The target is ribosomal protein uL22 from Cenarchaeum symbiosum: MGDFGYSFEGYDPTRHVRASLREKQISHKHAREISLHIRGMTVEKARDFLQAVIEKKRAVPFRRFKRQVGHRSDPGVMAGRYPEKSAAEFIKLLDNLESNAEYKGMDLDRLTIVGAVAHKGILIKRFIPRAMGRSTPKNNVLTHVELVAREA

The starting binder is a nanobody: EVQLLESGGGEVQPGGSLRLSCAASGFIIGDYNVSWYRQAPGKQREWVSHINLGGFTNFAESVKGRFTISRDNAKNTLYLQMSSLRAEDTAVYYCARDDDRRPFGKDVWGQGTLVTVKP

Computed backbone of the complex, before any changes:
């Protein structure tokens, strides 16, 4: 799709590689926060980070507590979480990204994530069973993720 | 109302140091990935440095080891500390905010601050 037509930093297939996850049943919020966190990392560093998340050794920073402009004394990630399912899907996505880069002859040690985004996908309507003849609608949103990398 | 404003540029001798500031208004700088770019006369704008939400930093090879990037959330300001400056570092320096709705690209740019490294 042509939705990546951004200012002067658009996708260039001679310099970039990309890979995507489509229609995954993972939290869009988790995927968005992971996407924002891994931008600017090499693929190697992003993989190490995500593996540490799965092992509950490092948390993904979540921006739940956006505050006013002003003094903040918090030393680090306050609302960190361990979205293990989402992290595992991102590792698969990094594997695909590296395969695409290897096919183009890129140096994987220098492969750097320059773009990352999560999109909401198809809404799947579901009903959560409740006691005694009641059901509550439960809507599941599928998630799409796209990564773009280049040699840095 | 969403704005970035660079300051701290000026003239400096080779080998010298300079600290650039980028004040954000209309948004909380700690909620976004932010970057420094530069543009020398007659050349295309090039990426210099990036800091993400979690504090991870990365740098262009040409400035690695000489520049550092940081932000002060209390002052809502991004910094670029430049050291061991060379003539080829002469450029207008811009700060930019990532567009978090797209894979990459920037949705807010500052007006730039000029850094001149005298021969």
């Amino acid at each position: 799709m042509g939705d990546f037509g951004y200012s002067f930093e658009g996708y260039d297939p001679t310099r970039h590689v990309r890979a995507s996850l489509r229609e995954k049943q993972i939290s869009h919020k988790h995927a968005r926060e992971i996407s924002l966190h891994i931008r600017g990392m090499t693929v190697e560093k992003a993989r190490d980070f995500l593996q540490a998340v799965i092992e509950k050794k490092r948390a993904v920073p979540f921006r739940r507590f956006k505050r006013q402009v002003g003094h903040r004394s918090d030393p680090g990630v306050m609302a960190g979480r361990y979205p293990e399912k989402s992290a595992a899907e991102f590792i698969k996505l990094l594997d695909n990204l590296e395969s695409n880069a290897e096919y183009k002859g890129m140096d994987l040690d220098r492969l750097t994530i320059v773009g990352a985004v999560a999109h909401k996908g198809i809404l799947i309507k579901r009903f959560i069973p409740r006691a005694m003849g009641r059901s509550t609608p439960k809507n599941n949103v599928l998630t799409h993720v796209e990564l773009v990398a280049r040699e840095a | 109302e969403v704005q970035l404003l660079e300051s701290g540029g000026g003239e400096v001798q080779p080998g010298g140091s300079l600290r650039l500031s980028c004040a954000a208004s209309g948004f909380i700088i700690g909620d976004y990935n932010v970057s420094w770019y530069r543009q020398a006369p007659g050349k295309q704008r090039e990426w210099v440095s990036h800091i993400n939400l979690g504090g991870f930093t990365n740098f262009a090879e040409s400035v690695k080891g000489r520049f550092t990037i940081s932000r002060d959330n209390a002052k809502n300001t991004l910094y670029l500390q430049m050291s061991s400056l060379r003539a080829e570092d002469t450029a207008v320096y811009y700060c930019a905010r990532d567009d978090d709705r797209r894979p990459f690209g920037k949705d807010v740019w500052g007006q730039g601050t000029l850094v001149t490294v005298k021969p």

The site on the target spans a helix and loop from Leu36 to Met41, a neighboring strand surface that includes Val114 and Val148, and the loop from Phe8 to Tyr11. Each chain is numbered sequentially, without antibody numbering. All structures and binding effects here come from computation rather than experiment, and may be mistaken.

Each mutant is compared with the working design, the best variant so far. At first this is the starting nanobody, which has no reliable modelled position on the target.

## Mutant 1: F104D

The CDR3 swap F104D is predicted to destabilize the complex. A small acid replaces an aromatic ring, but neither version docks reliably, so contacts cannot explain the loss.

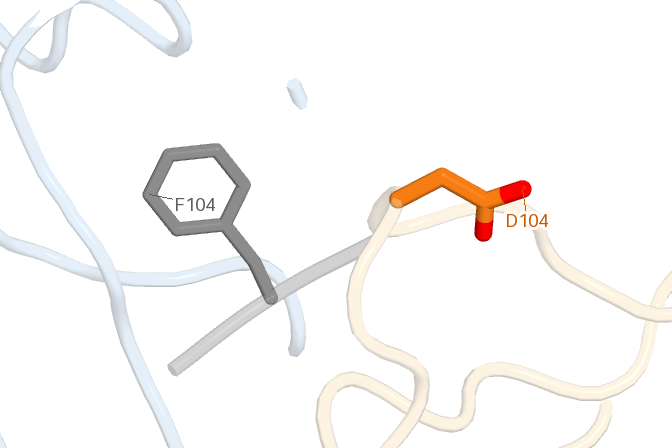
F104D, with the old binder overlaid on the new pose: old side chains are gray, new ones orange and target residues blue, though none is near enough to appear here. Dashes in these pictures mark polar contacts in a single prediction; some don't hold up in repeat predictions, and the text doesn't count them.

## Mutant 2: I28T, F56Y, D100P

Together, I28T, F56Y and D100P, one in each CDR, leave predicted stability about the same. The binder's position remains uncertain, and the swaps are set aside.

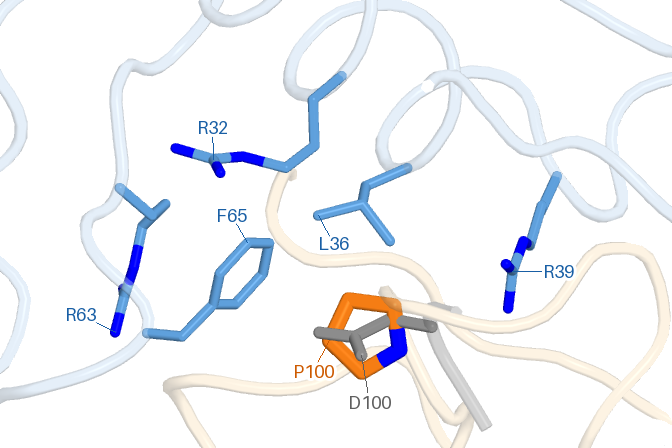
D100P with target Arg32, Leu36, Arg39 and Arg63.

## Mutant 3: F56Y

On its own, F56Y in CDR2 is predicted to stabilize the complex slightly. The binder now takes a defined position, with Tyr56 against target Met41 and Lys45. A ring with a polar tip plausibly suits this partly nonpolar, partly charged patch. The swap enters the working design.

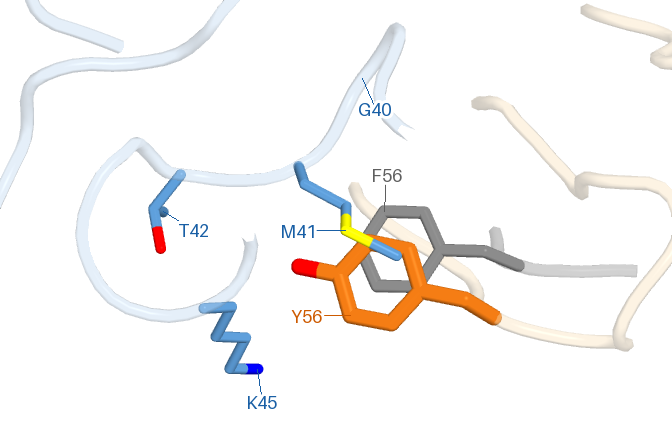
F56Y beside target Met41 and Lys45.

## Mutant 4: N58Y, P103L

Pairing N58Y in CDR2 with P103L in CDR3 is predicted to destabilize the complex. In the working design, Asn58 hydrogen-bonds to the backbone of target Gly40, and Pro103 rests on target Val117. Tyrosine may be too bulky at 58, but the mutant's placement is too uncertain to tell.

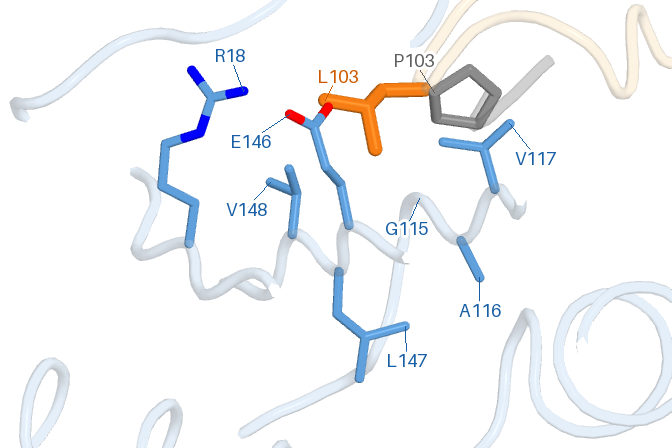
P103L near target Gly115, Ala116, Val117 and Val148.

## Mutant 5: D100P, R102A, F104I

The CDR3 swaps D100P, R102A and F104I are predicted to destabilize the complex. Beforehand, binder Asp100 forms salt bridges with target Arg32 and Arg63, Arg102 bonds through its backbone to target Arg39, and Phe104 lies against target Phe8, Val114 and Gly115. Afterward there is no dependable pose, and no single swap can be blamed.

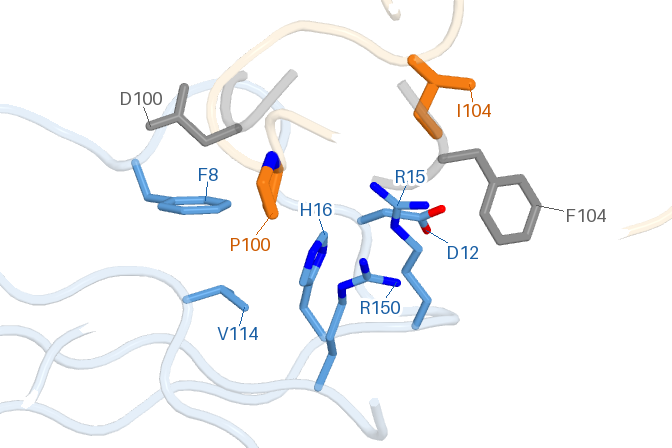
D100P and F104I, with the old binder overlaid on the new pose, near target Phe8, His16 and Arg150.

## Mutant 6: N33V, N58Y, D100I

Combining N33V in CDR1 with N58Y and D100I is predicted to destabilize the complex. The binder gives up side chains that bond to the target backbone at Leu36 and Gly40, along with its Asp100 salt bridges. No clear pose emerges to show what replaces them.

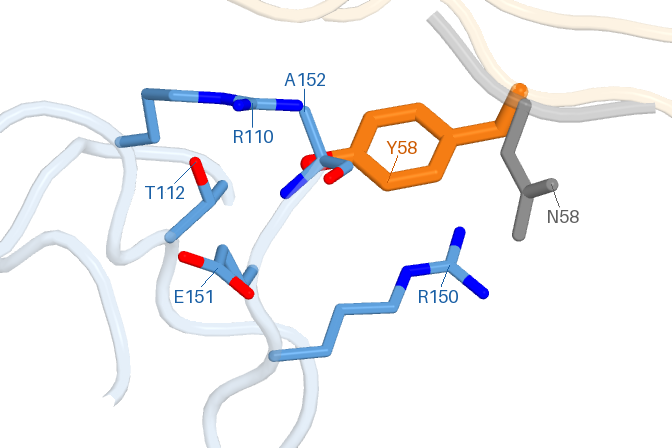
N58Y, with the old binder overlaid on the new pose, near target Arg110, Thr112 and Arg150.

## Mutant 7: D100P, P103L, F104I

As a set, D100P, P103L and F104I are predicted to stabilize the complex, and all are kept. The binder shifts, and Pro100 retains contact with target Leu36 without the salt bridges. Where Pro103 meets only target Val117, Leu103 covers target Gly115 to Val117, Glu146 and Val148, and makes a backbone-to-backbone hydrogen bond with target Ala116. Ile104 settles against target Glu9, Tyr11 and Val148.

Leucine offers nonpolar reach and a backbone NH that proline lacks, both plausible assets on a strand surface. Yet each swap also appears in a losing mutant, so the benefit seems to depend on the combination.

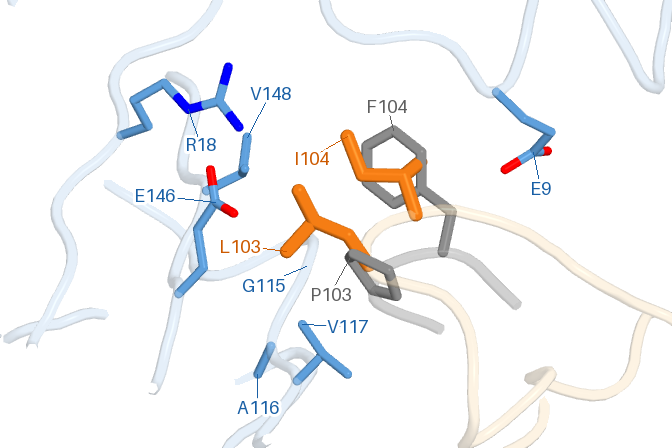
P103L and F104I with target Glu9, Ala116, Val117 and Val148.

## Mutant 8: Y56F, R102S, K106A

The swaps Y56F, R102S and K106A are predicted to destabilize the complex greatly. In the working design, Tyr56 rests on target Gly40, Met41 and Lys45, the Arg102 backbone bonds to target Arg39, and Lys106 grazes target Glu9. The mutant cannot be placed reliably, a larger effect than these contacts explain.

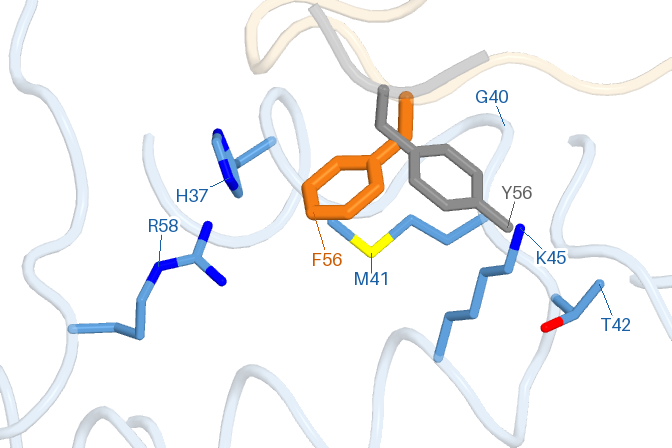
Y56F among target Gly40, Met41, Lys45 and Arg58.

## Mutant 9: N33E, H50L, R101I

Introducing N33E, H50L and R101I, one per CDR, is predicted to destabilize the complex. Binder Asn33 and His50 hydrogen-bond to the target backbone at Leu36 and Arg39, respectively, and the mutant loses both bonds. It docks differently, with Glu33 and Leu50 just brushing target Asn96 and Ile101 on target Pro13. The lost bonds may help orient the working design.

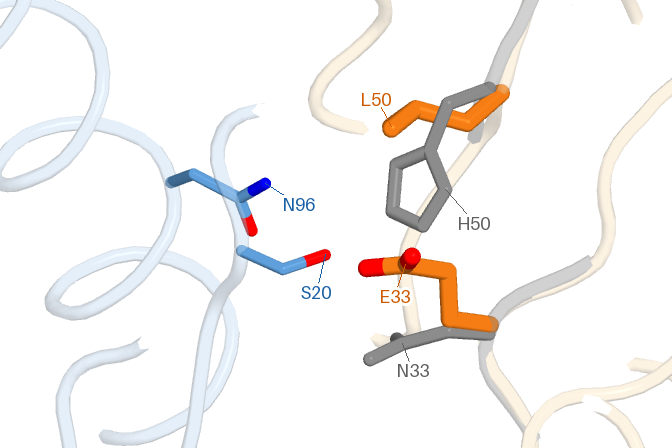
H50L and N33E, with the old binder overlaid on the new pose, near target Ser20 and Asn96.

## Mutant 10: N33V, D99N

The pair N33V and D99N is predicted to stabilize the complex and joins the working design. Binder position 33 exchanges its bond to target Leu36 for packing against target Arg39, whose long side chain may suit valine. In CDR3, position 99 keeps its backbone bond to that arginine.

As the pose shifts, binder Tyr37 gains a hydrogen bond to target Glu9, and the target Gly40 backbone bonds to binder His50 in place of Asn58. The contributions of the two swaps cannot be separated.

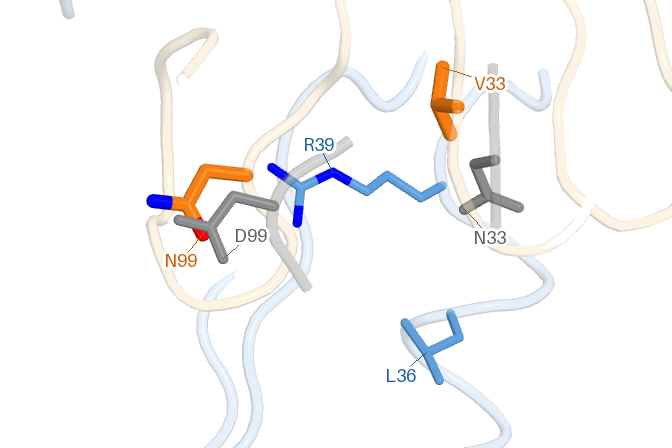
N33V and D99N beside target Leu36 and Arg39.

## Mutant 11: Y56F, I104D

With Y56F and I104D, predicted stability hardly changes, and neither is kept. Binder Phe56 preserves the tyrosine's packing. Asp104 trades the isoleucine's contacts for salt bridges to target Arg15 and Arg150 and a hydrogen bond to target His16. The binder shifts and loses contacts made by its Val33 and Tyr37, which may cancel the gain.

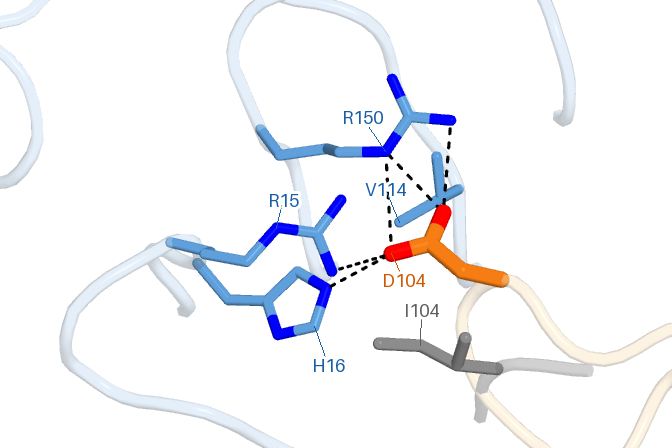
I104D, with the old binder overlaid on the new pose, near target Arg15, His16 and Arg150.

## Mutant 12: G54L

In CDR2, G54L is predicted to stabilize the complex. Binder Gly54 has no lasting contact, whereas Leu54 reaches target His37, Phe49 and Pro61, and its neighbor Leu53 also gains contact with that histidine. Burial of this largely nonpolar patch is the likely benefit. The swap is carried forward.

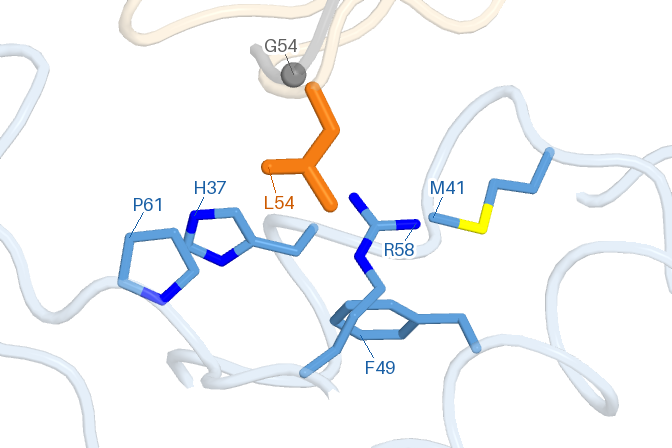
G54L with target His37, Phe49 and Pro61.

## Mutant 13: L53M, Y56F, I104D

Together, L53M, Y56F and I104D are predicted to destabilize the complex. Binder Met53 keeps the leucine's partners, but Phe56 cannot make the hydrogen bond that Tyr56 now forms with target Arg58. Asp104 again finds its salt bridges, while the shifted binder loses contacts from its Trp47 and Asn58. These losses may outweigh the new charge pairs.

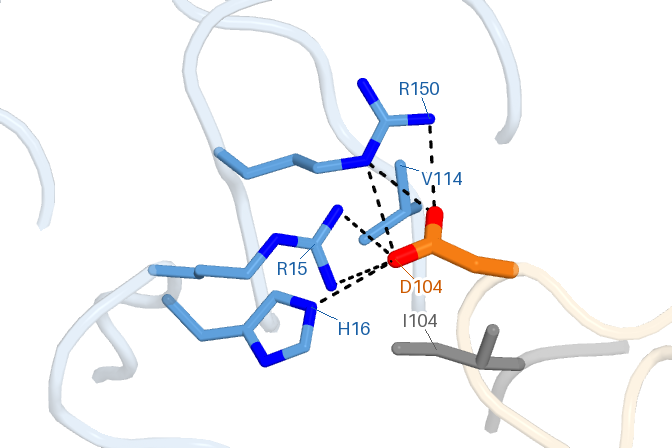
I104D, with the old binder overlaid on the new pose, beside target Arg15, His16, Val114 and Arg150.

## Mutant 14: N58E

The swap N58E is predicted to be roughly neutral and is not adopted. A salt bridge to target Lys45 replaces a hydrogen bond to target Thr112. Elsewhere CDR3 gains contacts, but binder Asp31 loses its salt bridge and Trp47 its packing, suggesting an even trade.

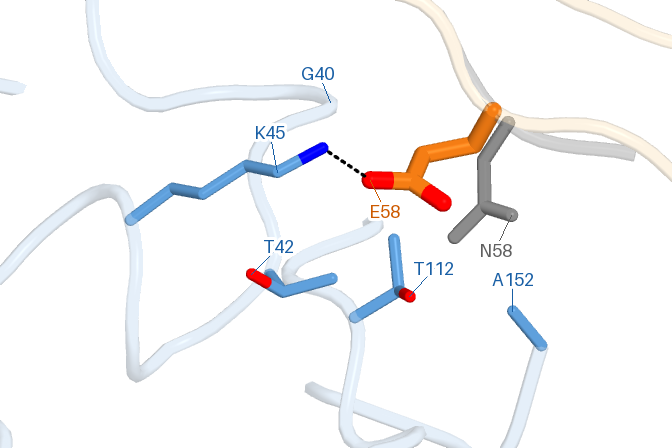
N58E near target Lys45 and Thr112.

## Mutant 15: D31Y, N58V, I104S

The combination of D31Y, N58V and I104S is predicted to destabilize the complex. In a shifted pose, binder position 31 leaves its salt bridge with target Arg63 for target Pro75 and Met78. Val58 touches target Thr112 without a hydrogen bond. Ser104 bonds to target Tyr6 and Glu9 but gives up packing on target Tyr11 and Val148. Any of these losses could contribute.

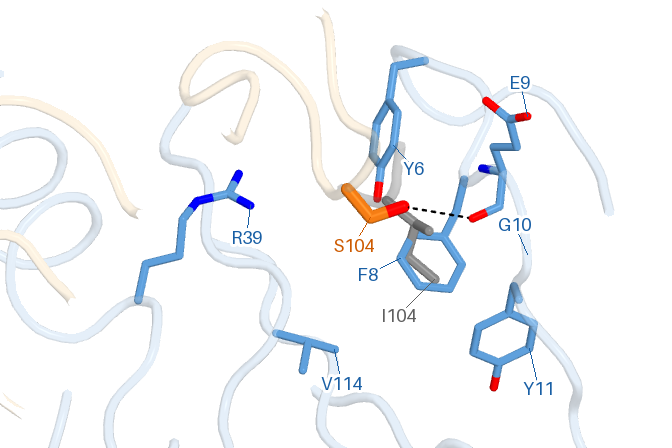
I104S with target Tyr6, Phe8, Glu9 and Tyr11.

## Mutant 16: I28H, D31E, L53Y

Making I28H, D31E and L53Y is predicted to destabilize the complex severely. Binder Glu31 keeps the salt bridge, but His28 loses the isoleucine's contact with target Val69. Tyr53 exchanges target Leu36 for Arg63, while Leu54 loses target Pro61 and Tyr56 its bond to target Arg58. The larger ring may disturb CDR2, although its effect is not isolated.

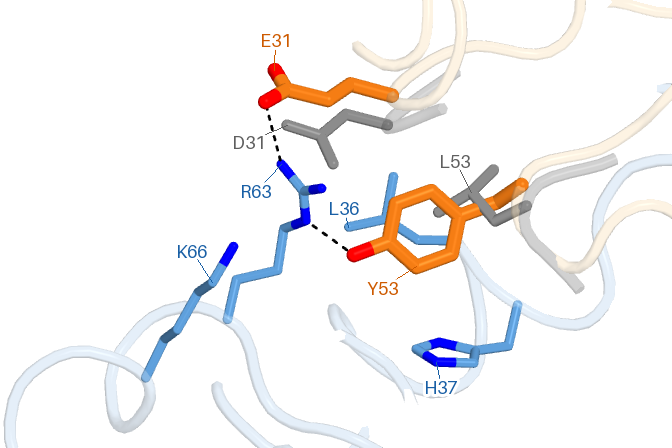
L53Y and D31E near target Leu36, His37 and Arg63.

## Mutant 17: V34I, R102A

Predicted stability is essentially unchanged by V34I and R102A, so the working design stands. Binder position 34 has no persistent target contact in either form. Position 102 bonds to target Arg39 through its backbone, which alanine does too.

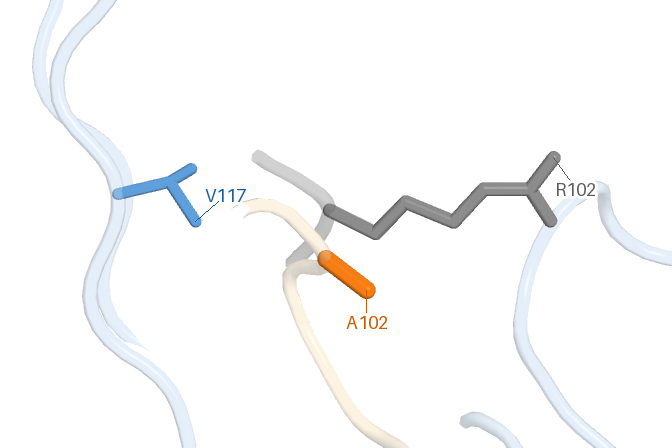
R102A near target Val117.

## Mutant 18: L53I

The swap L53I is predicted neither to stabilize nor to destabilize the complex appreciably. Both isomers lie against target Leu36 and His37, suggesting that either branching pattern fits. Leucine stays.

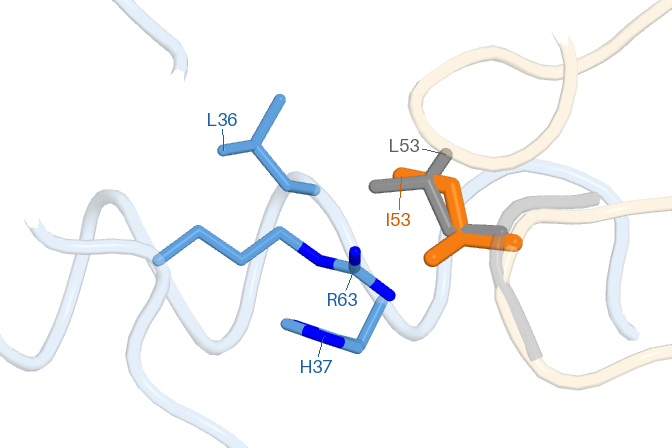
L53I beside target Leu36, His37 and Arg63.

## Mutant 19: D107S

In CDR3, D107S is predicted to destabilize the complex greatly. Binder Asp107 makes no consistent target contact, yet the mutant has no reliable pose. The interface offers no explanation, though the aspartate may support the loop's shape.

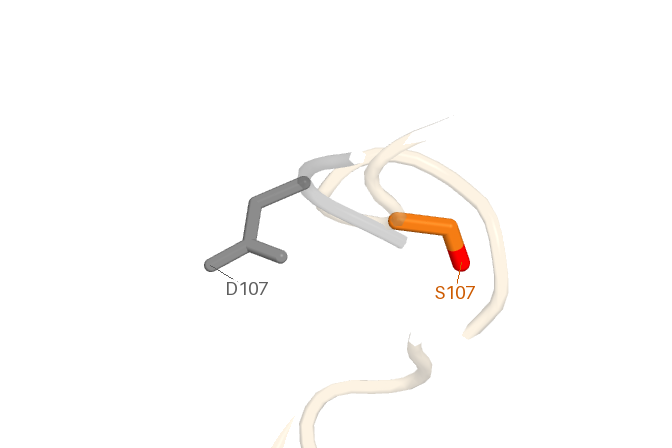
D107S, with the old binder overlaid on the new pose and no target residue near enough to show.

## What the predictions favor

The best variant is mutant 12, which carries N33V, G54L, F56Y, D99N, D100P, P103L and F104I. It has a well-defined modelled interface and is predicted to form a far more stable complex than the start.

Its sequence is: EVQLLESGGGEVQPGGSLRLSCAASGFIIGDYVVSWYRQAPGKQREWVSHINLLGYTNFAESVKGRFTISRDNAKNTLYLQMSSLRAEDTAVYYCARDNPRRLIGKDVWGQGTLVTVKP

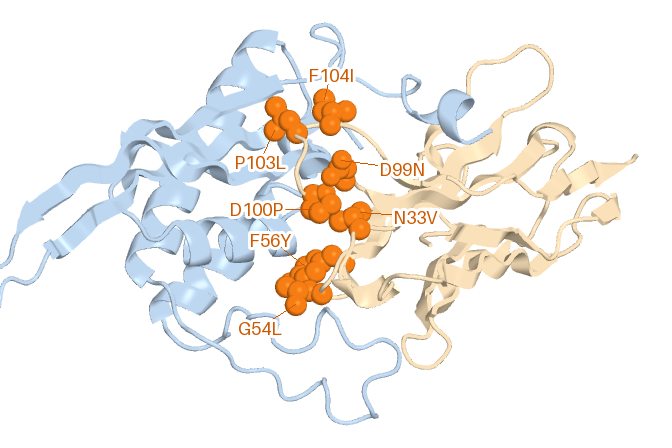
The final complex, with the target pale blue, the binder pale orange and side chains that differ from the start as orange spheres.

The predictions favor aliphatic packing on two parts of the target. Around target Leu36 to Arg39 and Phe49, that means leucine or isoleucine at binder position 53, leucine at 54, valine at 33 and proline at 100. On the strands around target Val148, it means binder Leu103 and Ile104, though their support comes from combined swaps.

Polar contacts surround this packing. Binder His50 and Asn52 hydrogen-bond to the target backbone, and Tyr56 supplies both a ring and a hydroxyl. Binder Asp31, Glu61 and Asp98 pair with target Arg63, Arg110 and Arg39, respectively. Binder positions 99 and 102 reach that last arginine through their backbones, and in the best variant 102 tolerates alanine, as 58 does glutamate.

The predictions argue against replacing binder Asp107 with serine, despite its lack of contacts. More tentatively, they disfavor tyrosine at 53 or 58 and the loss of Ile28 or His50. They also show no net advantage for the mutants that trade packing at 104 for salt bridges or hydrogen bonds.